Side-chain substitutions in a minibinder against an alpha/beta hydrolase

The target is an alpha/beta hydrolase family protein from Eubacteriales, or possibly one domain of it.

Target sequence: MLFQTYGDRRNPAVLFFHAMGVTGASSEPIARYLQDRYFCILPTSTVYCEGQKYVSKADEVRQVEEYLKSQGVERLELVAASSIGADLAMAFLTGTKLPFIRK

Starting binder sequence: FSDIVLRIDYSASEELAYLVADFNRDYLRNNGVRHFLVTVERRIEDGEPVWVVEVFWDDEKMGRRERETAEILIAGLPRKRN

Predicted starting complex, target first:
């Protein structure tokens, strides 16, 4: 999974799930709007990553969680989704243990 | 309004929810999209407040070209694949 980021890693974190047929870069406009105060995280699903294999929604969620941990992110202030990306965002919110929206 | 939600955001704070809502309104308006609605609703999830920001289009008034523009701006459709 590929991750694009905007803003200082020490700021409160926000997470964007992209729609089908696009990448995490589709959220760049709002990420640039928030980047002065927030650490914006824009994952691209393995479906759209060259050389990567999609396994399952649960595996995609696990990769996001591993990345958040690797960056020292302990809390999310926003989970945002575009259209069909809401399905993955809901799977993340249901499965995650990060304090924010606990489920 | 349409049943199709272009965007849904879950915010831990009211202030961030309104920042996101204001961004979506300005971004769409500045790019010539007028027939949309942005809502902010407070909900309770497991005893904690969550602010939900949704962007809808007004299907009765929005033309095909305007709708396609809105989808590109908010959802990134039908742009780029890596």
């Amino acid at each position: 999974m590929l991750f694009q980021t905007y803003g200082d890693r020490r700021n409160p974190a926000v997470l964007f799930f992209h729609a089908m047929g696009v990448t995490g870069a589709s959220s760049e406009p709002i990420a640039r709007y928030l980047q002065d105060r927030y650490f914006c995280i824009l994952p691209t699903s393995t479906v759209y990553c060259e050389g990567q294999k999609y396994v399952s929604k649960a595996d995609e969620v696990r990769q996001v969680e591993e990345y958040l941990k690797s960056q020292g992110v302990e809390r999310l202030e926003l989970v945002a989704a575009s259209s069909i990306g809401a399905d993955l965002a809901m799977a993340f919110l249901t499965g995650t243990k990060l304090p924010f929206i606990r489920k | 309004f349409s049943d199709i939600v272009l965007r849904i955001d879950y915010s831990a704070s009211e202030e961030l929810a309104y920042l996101v809502a204001d961004f979506n309104r300005d971004y769409l308006r500045n790019n010539g999209v007028r027939h949309f609605l942005v809502t902010v609703e407070r909900r309770i999830e497991d005893g904690e407040p969550v602010w939900v920001v949704e962007v809808f289009w007004d299907d009765e008034k929005m033309g095909r070209r305007e709708r396609e523009t809105a989808e590109i701006l908010i959802a990134g459709l039908p742009r780029k694949r890596n």

Every structure and outcome here is a computed prediction, with nothing measured in a lab.

We begin with V50N. The binder's Val50, on its third strand, has no lasting contact with the target. True or false: this variant is predicted to bind less tightly than the starting design.

Result: False; predicted binding is roughly equal. Asn50 does not engage the target either, which probably explains why polarity matters little here. We keep the starting design.

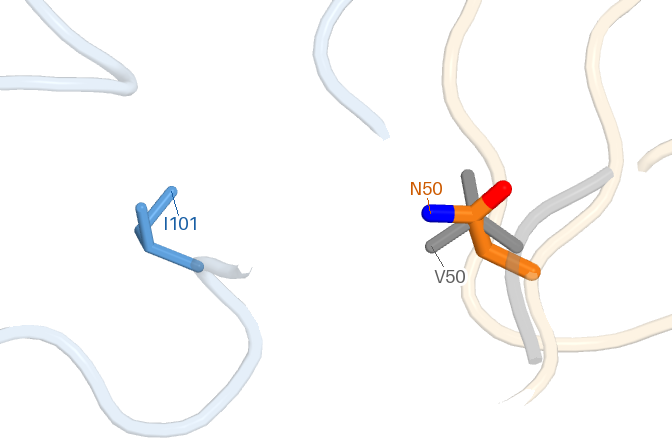
V50N is shown with the target's Ile101, the old side chain in gray, the new one in orange and the target residue in blue. Dashes in these pictures mark polar contacts in a single prediction; the discussion ignores those that don't recur across predictions.

On the binder's first strand, Leu6 shares a backbone hydrogen bond with the target's Ser83, and Asp9 rests against the target's Ala80. Following L6I+D9G, how does predicted binding compare?

Result: It is comparable, and neither substitution is kept. Ile6 preserves the backbone bond, while Gly9 only grazes the target's Leu78, Val79 and Ala80. The aspartate side chain seems dispensable.

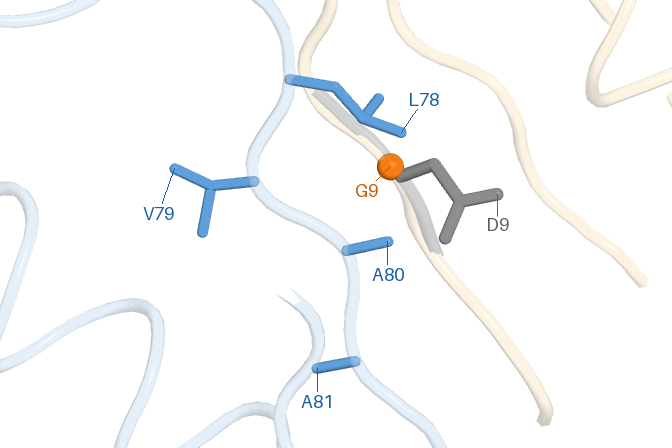
D9G is shown with the target's Leu78, Val79, Ala80 and Ala81.

The binder's Tyr10 pairs its backbone with the target's Val79 and lies against Met90 and Leu93. In the following binder loop, Ala12 pairs with the target's Glu77 and touches both it and Phe100. If we introduce Y10I+A12Y, should we expect improvement?

Result: No, expect a large decline. The binder can no longer be placed reliably on the target, so we stay with the starting design. The strand pairing may be disturbed, but we cannot assign that to either substitution.

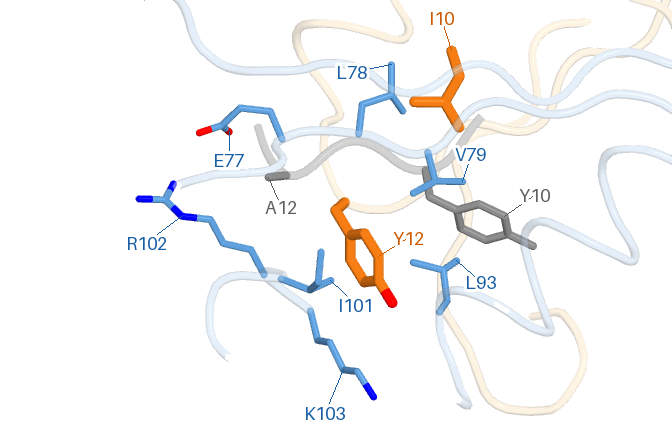
Y10I+A12Y is shown with target residues including Glu77, Val79 and Leu93.

The binder's Val5, just before the first strand, brushes the target's Ser83, the backbone partner of binder Leu6. Suppose we introduce V5P+L6A. What happens to binding?

Result: Predicted binding increases, making this the best design so far. Ala6 keeps the pairing, and both it and Pro5 gain hydrogen bonding from their backbones to the target's Ser83. Proline restricts backbone motion and may steady the start of the strand, though the smaller alanine could also contribute.

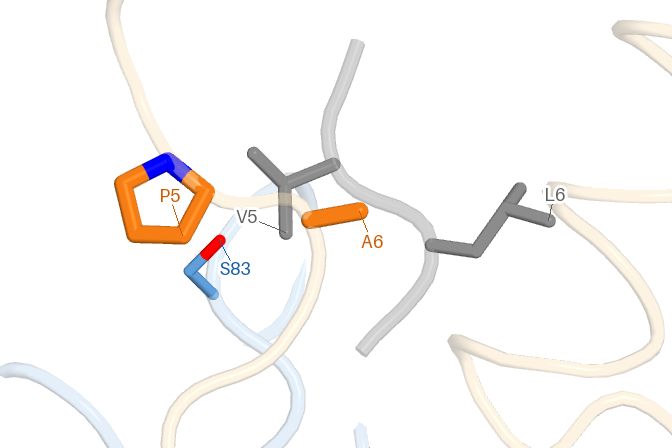
V5P+L6A is shown with the target's Ser83.

Now take A12W+A75I. The binder's Ala12 pairs with and touches the target's Glu77, while Ala75, on the binder's second helix, skims the target's Ala19, Val22 and Ser82. True or false: this variant is predicted to bind less tightly than the best design so far.

Result: False; it is predicted to bind more tightly, and both substitutions carry forward. Trp12 retains the Glu77 contacts and reaches the target's Leu78, Val79 and Ile101, whereas Ile75 makes only glancing contact. Elsewhere, binder Asp9 and Ser11 meet the target's Leu78 as binder Val20 leaves it, and binder Arg7 and Asp9 lose contact with the target's Ala81. The large indole covering nonpolar surface is a plausible explanation, though it is not tested alone.

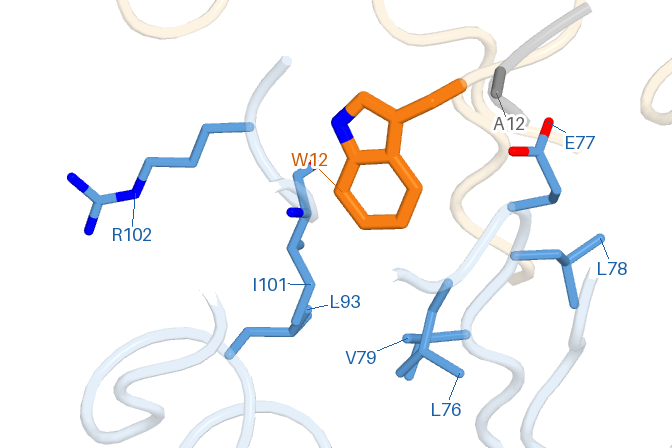
A12W is shown with target residues including Glu77, Leu78, Val79 and Ile101.

With Trp12 covering that patch, the binder's Leu77 sits in a loop, lightly touching the target's Met20 and Val22. Following W12L+L77R, how does the binder compare with the best design so far?

Result: It is predicted to bind worse, and the pair is dropped. Leu12 keeps the backbone bond but gives up tryptophan's packing, meeting the target's Phe100 instead, as binder Tyr10 now does too. Arg77 remains peripheral, so the smaller side chain at position 12 is the likelier cause.

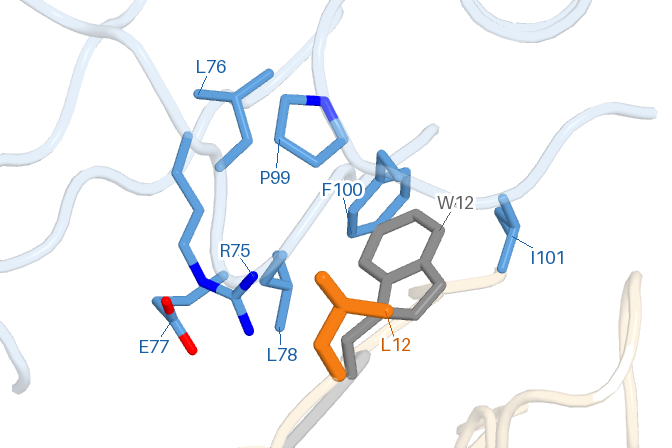
W12L is shown with target residues including Glu77, Leu78, Phe100 and Ile101.

The binder's Asp9 lies against the target's Leu78 and Ala80. Leu16, on the binder's first helix, nestles among the target's Leu34, Tyr38, Glu77 and Leu78. Should we expect D9E+L16E to improve the binder?

Result: No, expect a steep decline, with no dependable model of the complex. Neither substitution stays. Burying a carboxylate among largely nonpolar residues, beside another glutamate, is probably costly, although the longer side chain at position 9 may also hurt.

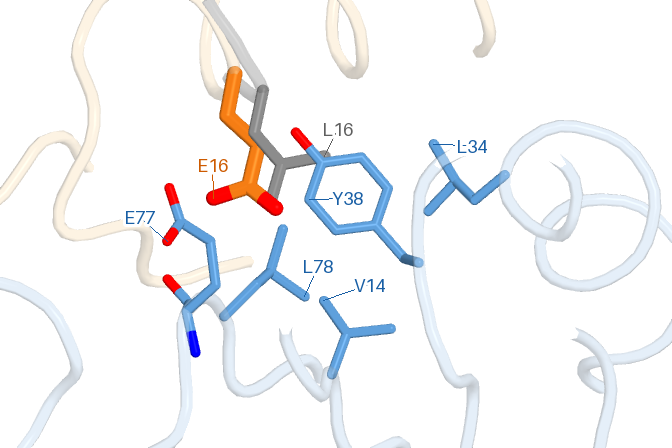
L16E is shown with the target's Val14, Leu34, Tyr38, Glu77 and Leu78.

Consider I8L+L16E+F23L. The binder's Ile8 pairs its backbone with the target's Ala81, Leu16 fills the pocket just described, and Phe23, further along the same binder helix, covers the target's Pro29, Ile30 and Tyr33. True or false: predicted binding is weaker than for the best design so far.

Result: True, predicted binding is far weaker, and the variant is set aside. No trustworthy bound arrangement emerges. Sharing L16E with the previous variant strengthens the suspicion against a charge there, without isolating it.

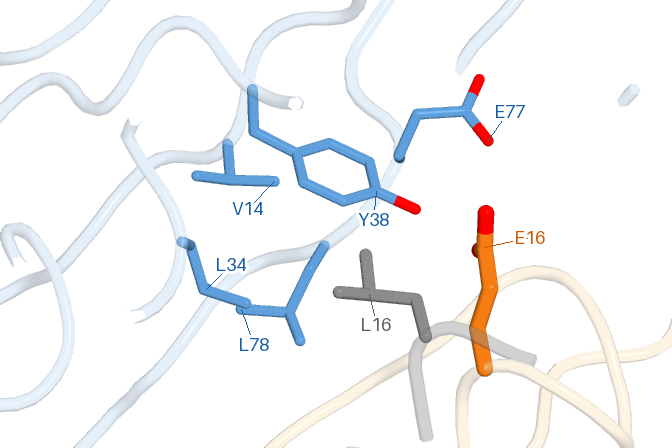
L16E is shown with the target's Leu34, Tyr38, Glu77 and Leu78, the variant overlaid on the earlier design's pose.

The binder's Tyr10 currently pairs with the target's Val79 and touches Leu93, while binder Phe23 still covers the target's Pro29, Ile30 and Tyr33. What happens to binding with Y10I+F23A?

Result: Predicted binding decreases, so both rings stay. Ile10 holds the backbone bond but loses the target's Leu93, and Ala23 loses Pro29. Binder Val20 shifts from the target's Ile30 to Leu34 and Leu78, and binder Tyr27 picks up Ile30. This repacking apparently cannot replace the lost aromatic surface.

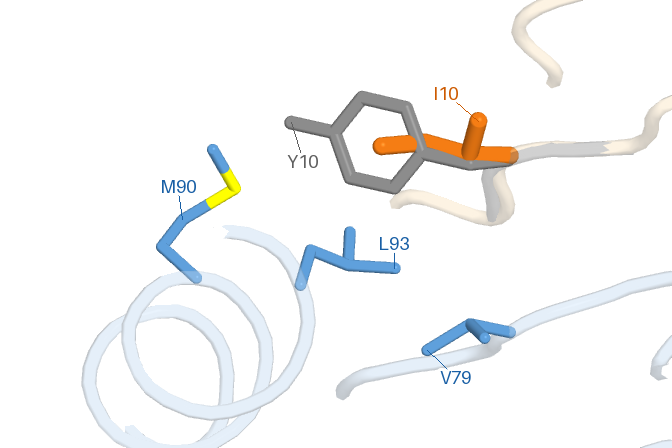
Y10I is shown with the target's Val79, Met90 and Leu93.

On the binder's first helix, Val20 and Phe23 both rest on the target's Ile30. Following V20D+F23H, how does binding compare with the best design so far?

Result: It is predicted to be much worse, and we keep neither change. The binder's position becomes too uncertain to read contacts from. A charge and a more polar ring probably suit this hydrophobic face poorly, since both must shed water to lie against it.

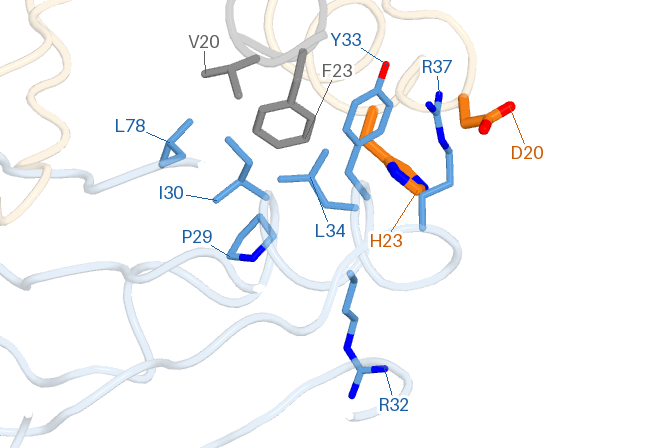
V20D+F23H is shown with the target's Pro29, Ile30, Tyr33 and Leu34, the variant overlaid on the earlier design's pose.

Return to the binder's Asp9, against the target's Leu78 and Ala80. If we introduce D9A, should we expect improvement?

Result: Yes, improvement is expected, and this becomes the best design so far. Ala9 touches the same residues. A methyl group probably suits these nonpolar neighbors better than a carboxylate, while supplying packing that glycine lacks.

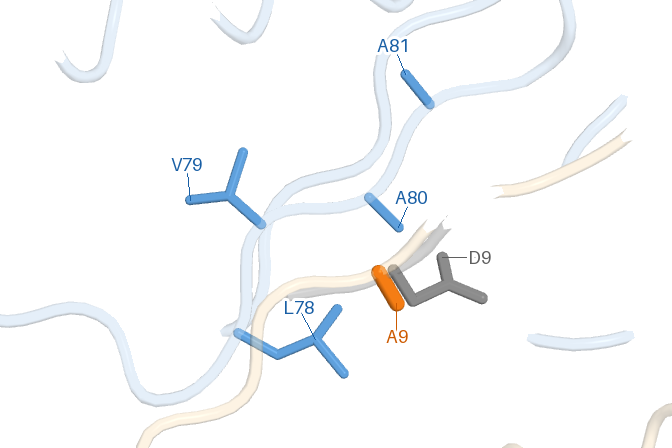
D9A is shown with the target's Leu78, Val79, Ala80 and Ala81.

Ser13, in the loop before the binder's first helix, scarcely reaches the target's Glu77. Suppose we make S13R. What happens to binding?

Result: Predicted binding stays put, and serine remains. Arg13 lies against the target's Glu77 and forms a salt bridge with it. The cost of desolvating and ordering a long, charged side chain may cancel that gain.

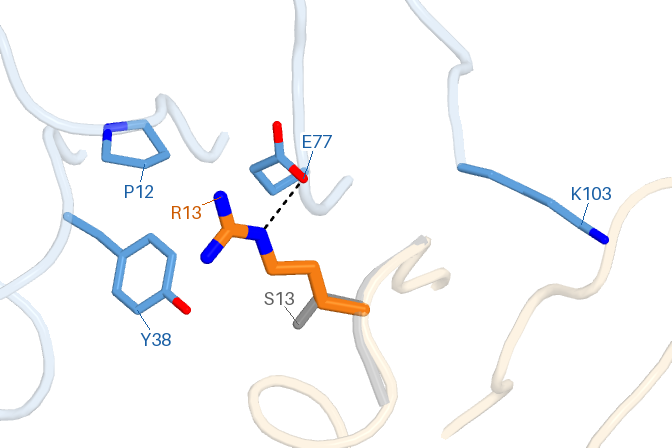
S13R is shown with the target's Pro12, Tyr38, Glu77 and Lys103.

Next comes R7F+I75F. Arg7, on the binder's first strand, grazes the target's Ile30, Ala81 and Ser82, and binder Ile75 sits loosely by target residues including Ala19, Ser82 and Ser83. True or false: this variant is predicted to bind less tightly than the best design so far.

Result: False; predicted binding is about equal, and the pair is not adopted. Phe7 settles on the target's Ala80, and Phe75 on its Ala19, Ser82 and Ser83. The contacts do not explain why this added packing brings no benefit.

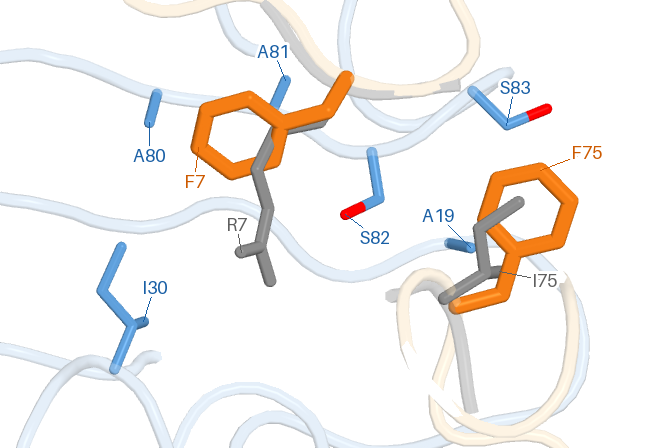
R7F+I75F is shown with target residues including Ala19, Ala80, Ser82 and Ser83.

The binder's Ile8 pairs with the target's Ala81, its first-helix Tyr27 leans on the target's Pro29, and its Leu77 brushes the target's Gly21 and Val22. Following I8E+Y27M+L77D, how does the binder compare?

Result: It is predicted to bind better, and all three substitutions carry forward. Glu8 keeps the backbone bond and adds packing against the target's Ala86. Met27 and Asp77 only skim the target, while binder Pro78 now rests on the target's Val22. Either new contact might help, but the credit cannot be divided.

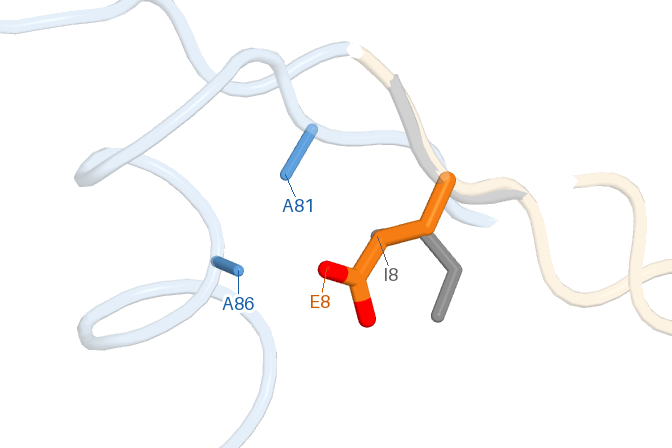
I8E is shown with the target's Ala81 and Ala86.

Glu15, on the binder's first helix, forms a salt bridge with the target's Arg37, and Asp46, in a binder loop, touches the target's Lys103. Should we expect E15F+D46E to improve the binder?

Result: No, expect a large decline. The model finds no convincing placement, and the pair is discarded. Losing the salt bridge seems the likelier cause, because D46E preserves its charge, but neither change is tested separately.

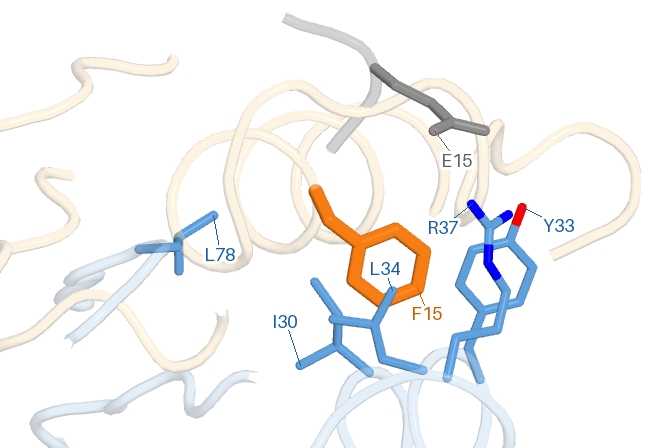
E15F is shown with the target's Tyr33, Leu34 and Arg37, the variant overlaid on the earlier design's pose.

The binder's Ala9 sits against the target's Leu78 and Ala80, and its Val20 against the target's Ile30. What happens to binding if we introduce A9L+V20I?

Result: Predicted binding falls sharply, and neither substitution is kept. Leu9 has the same partners, and Ile20 adds the target's Leu34 and Leu78. However, binder Glu8, Tyr10 and Trp12 lose their packing with the target's Ala86, Met90 and Glu77, respectively. The extra bulk may crowd the interface and push the strand out of its fit.

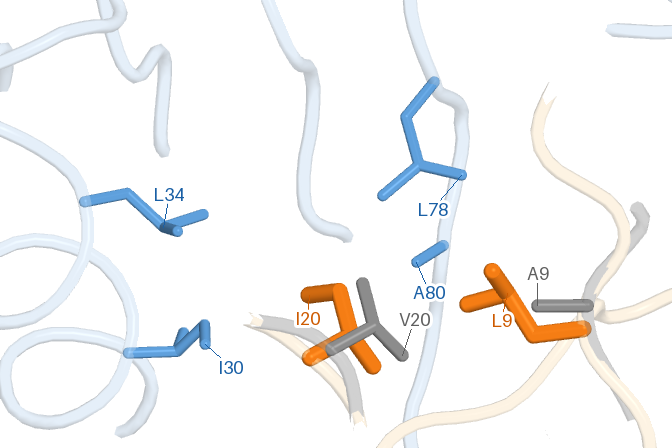
A9L+V20I is shown with the target's Ile30, Leu34, Leu78 and Ala80, the old binder overlaid on the new pose.

The best design overall carries V5P+L6A+I8E+D9A+A12W+Y27M+A75I+L77D. It ranks far above the start in the predictions, and its interface is modelled with confidence.

Final binder sequence: FSDIPAREAYSWSEELAYLVADFNRDMLRNNGVRHFLVTVERRIEDGEPVWVVEVFWDDEKMGRRERETAEILIIGDPRKRN

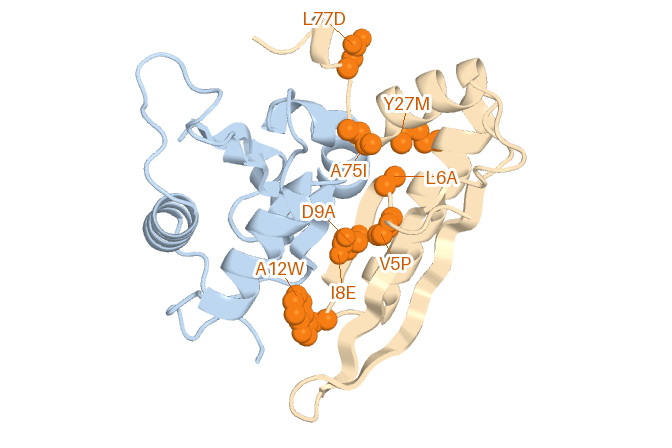
The final complex is shown with the target in pale blue, the binder in pale orange and the side chains that differ from the start as orange spheres.

What, then, does this target want? The predictions favor a binder whose positions 6, 8, 10 and 12 pair through the backbone with the target's Ser83, Ala81, Val79 and Glu77. Along that binder stretch they favor Pro5 with Ala6, a small nonpolar alanine at 9, tyrosine at 10 against the target's Met90 and Leu93, and tryptophan at 12 over its Glu77 and Leu78. The binder's Glu8, Met27, Ile75 and Asp77 are supported only in the combinations that bring them in.

On the binder's first helix, the predictions favor hydrophobic Leu16, Val20 and Phe23 facing the target's surface from Pro29 to Tyr38, with acidic Glu15 opposite the target's Arg37. Although the evidence comes from combined substitutions, they argue against acidic residues at binder positions 16 and 20, smaller side chains in place of the rings at 10, 12 and 23, loss of the charge at 15, and added bulk at 9 and 20 together. Extra contacts at binder positions 7, 13 and 75 bring no clear predicted gain.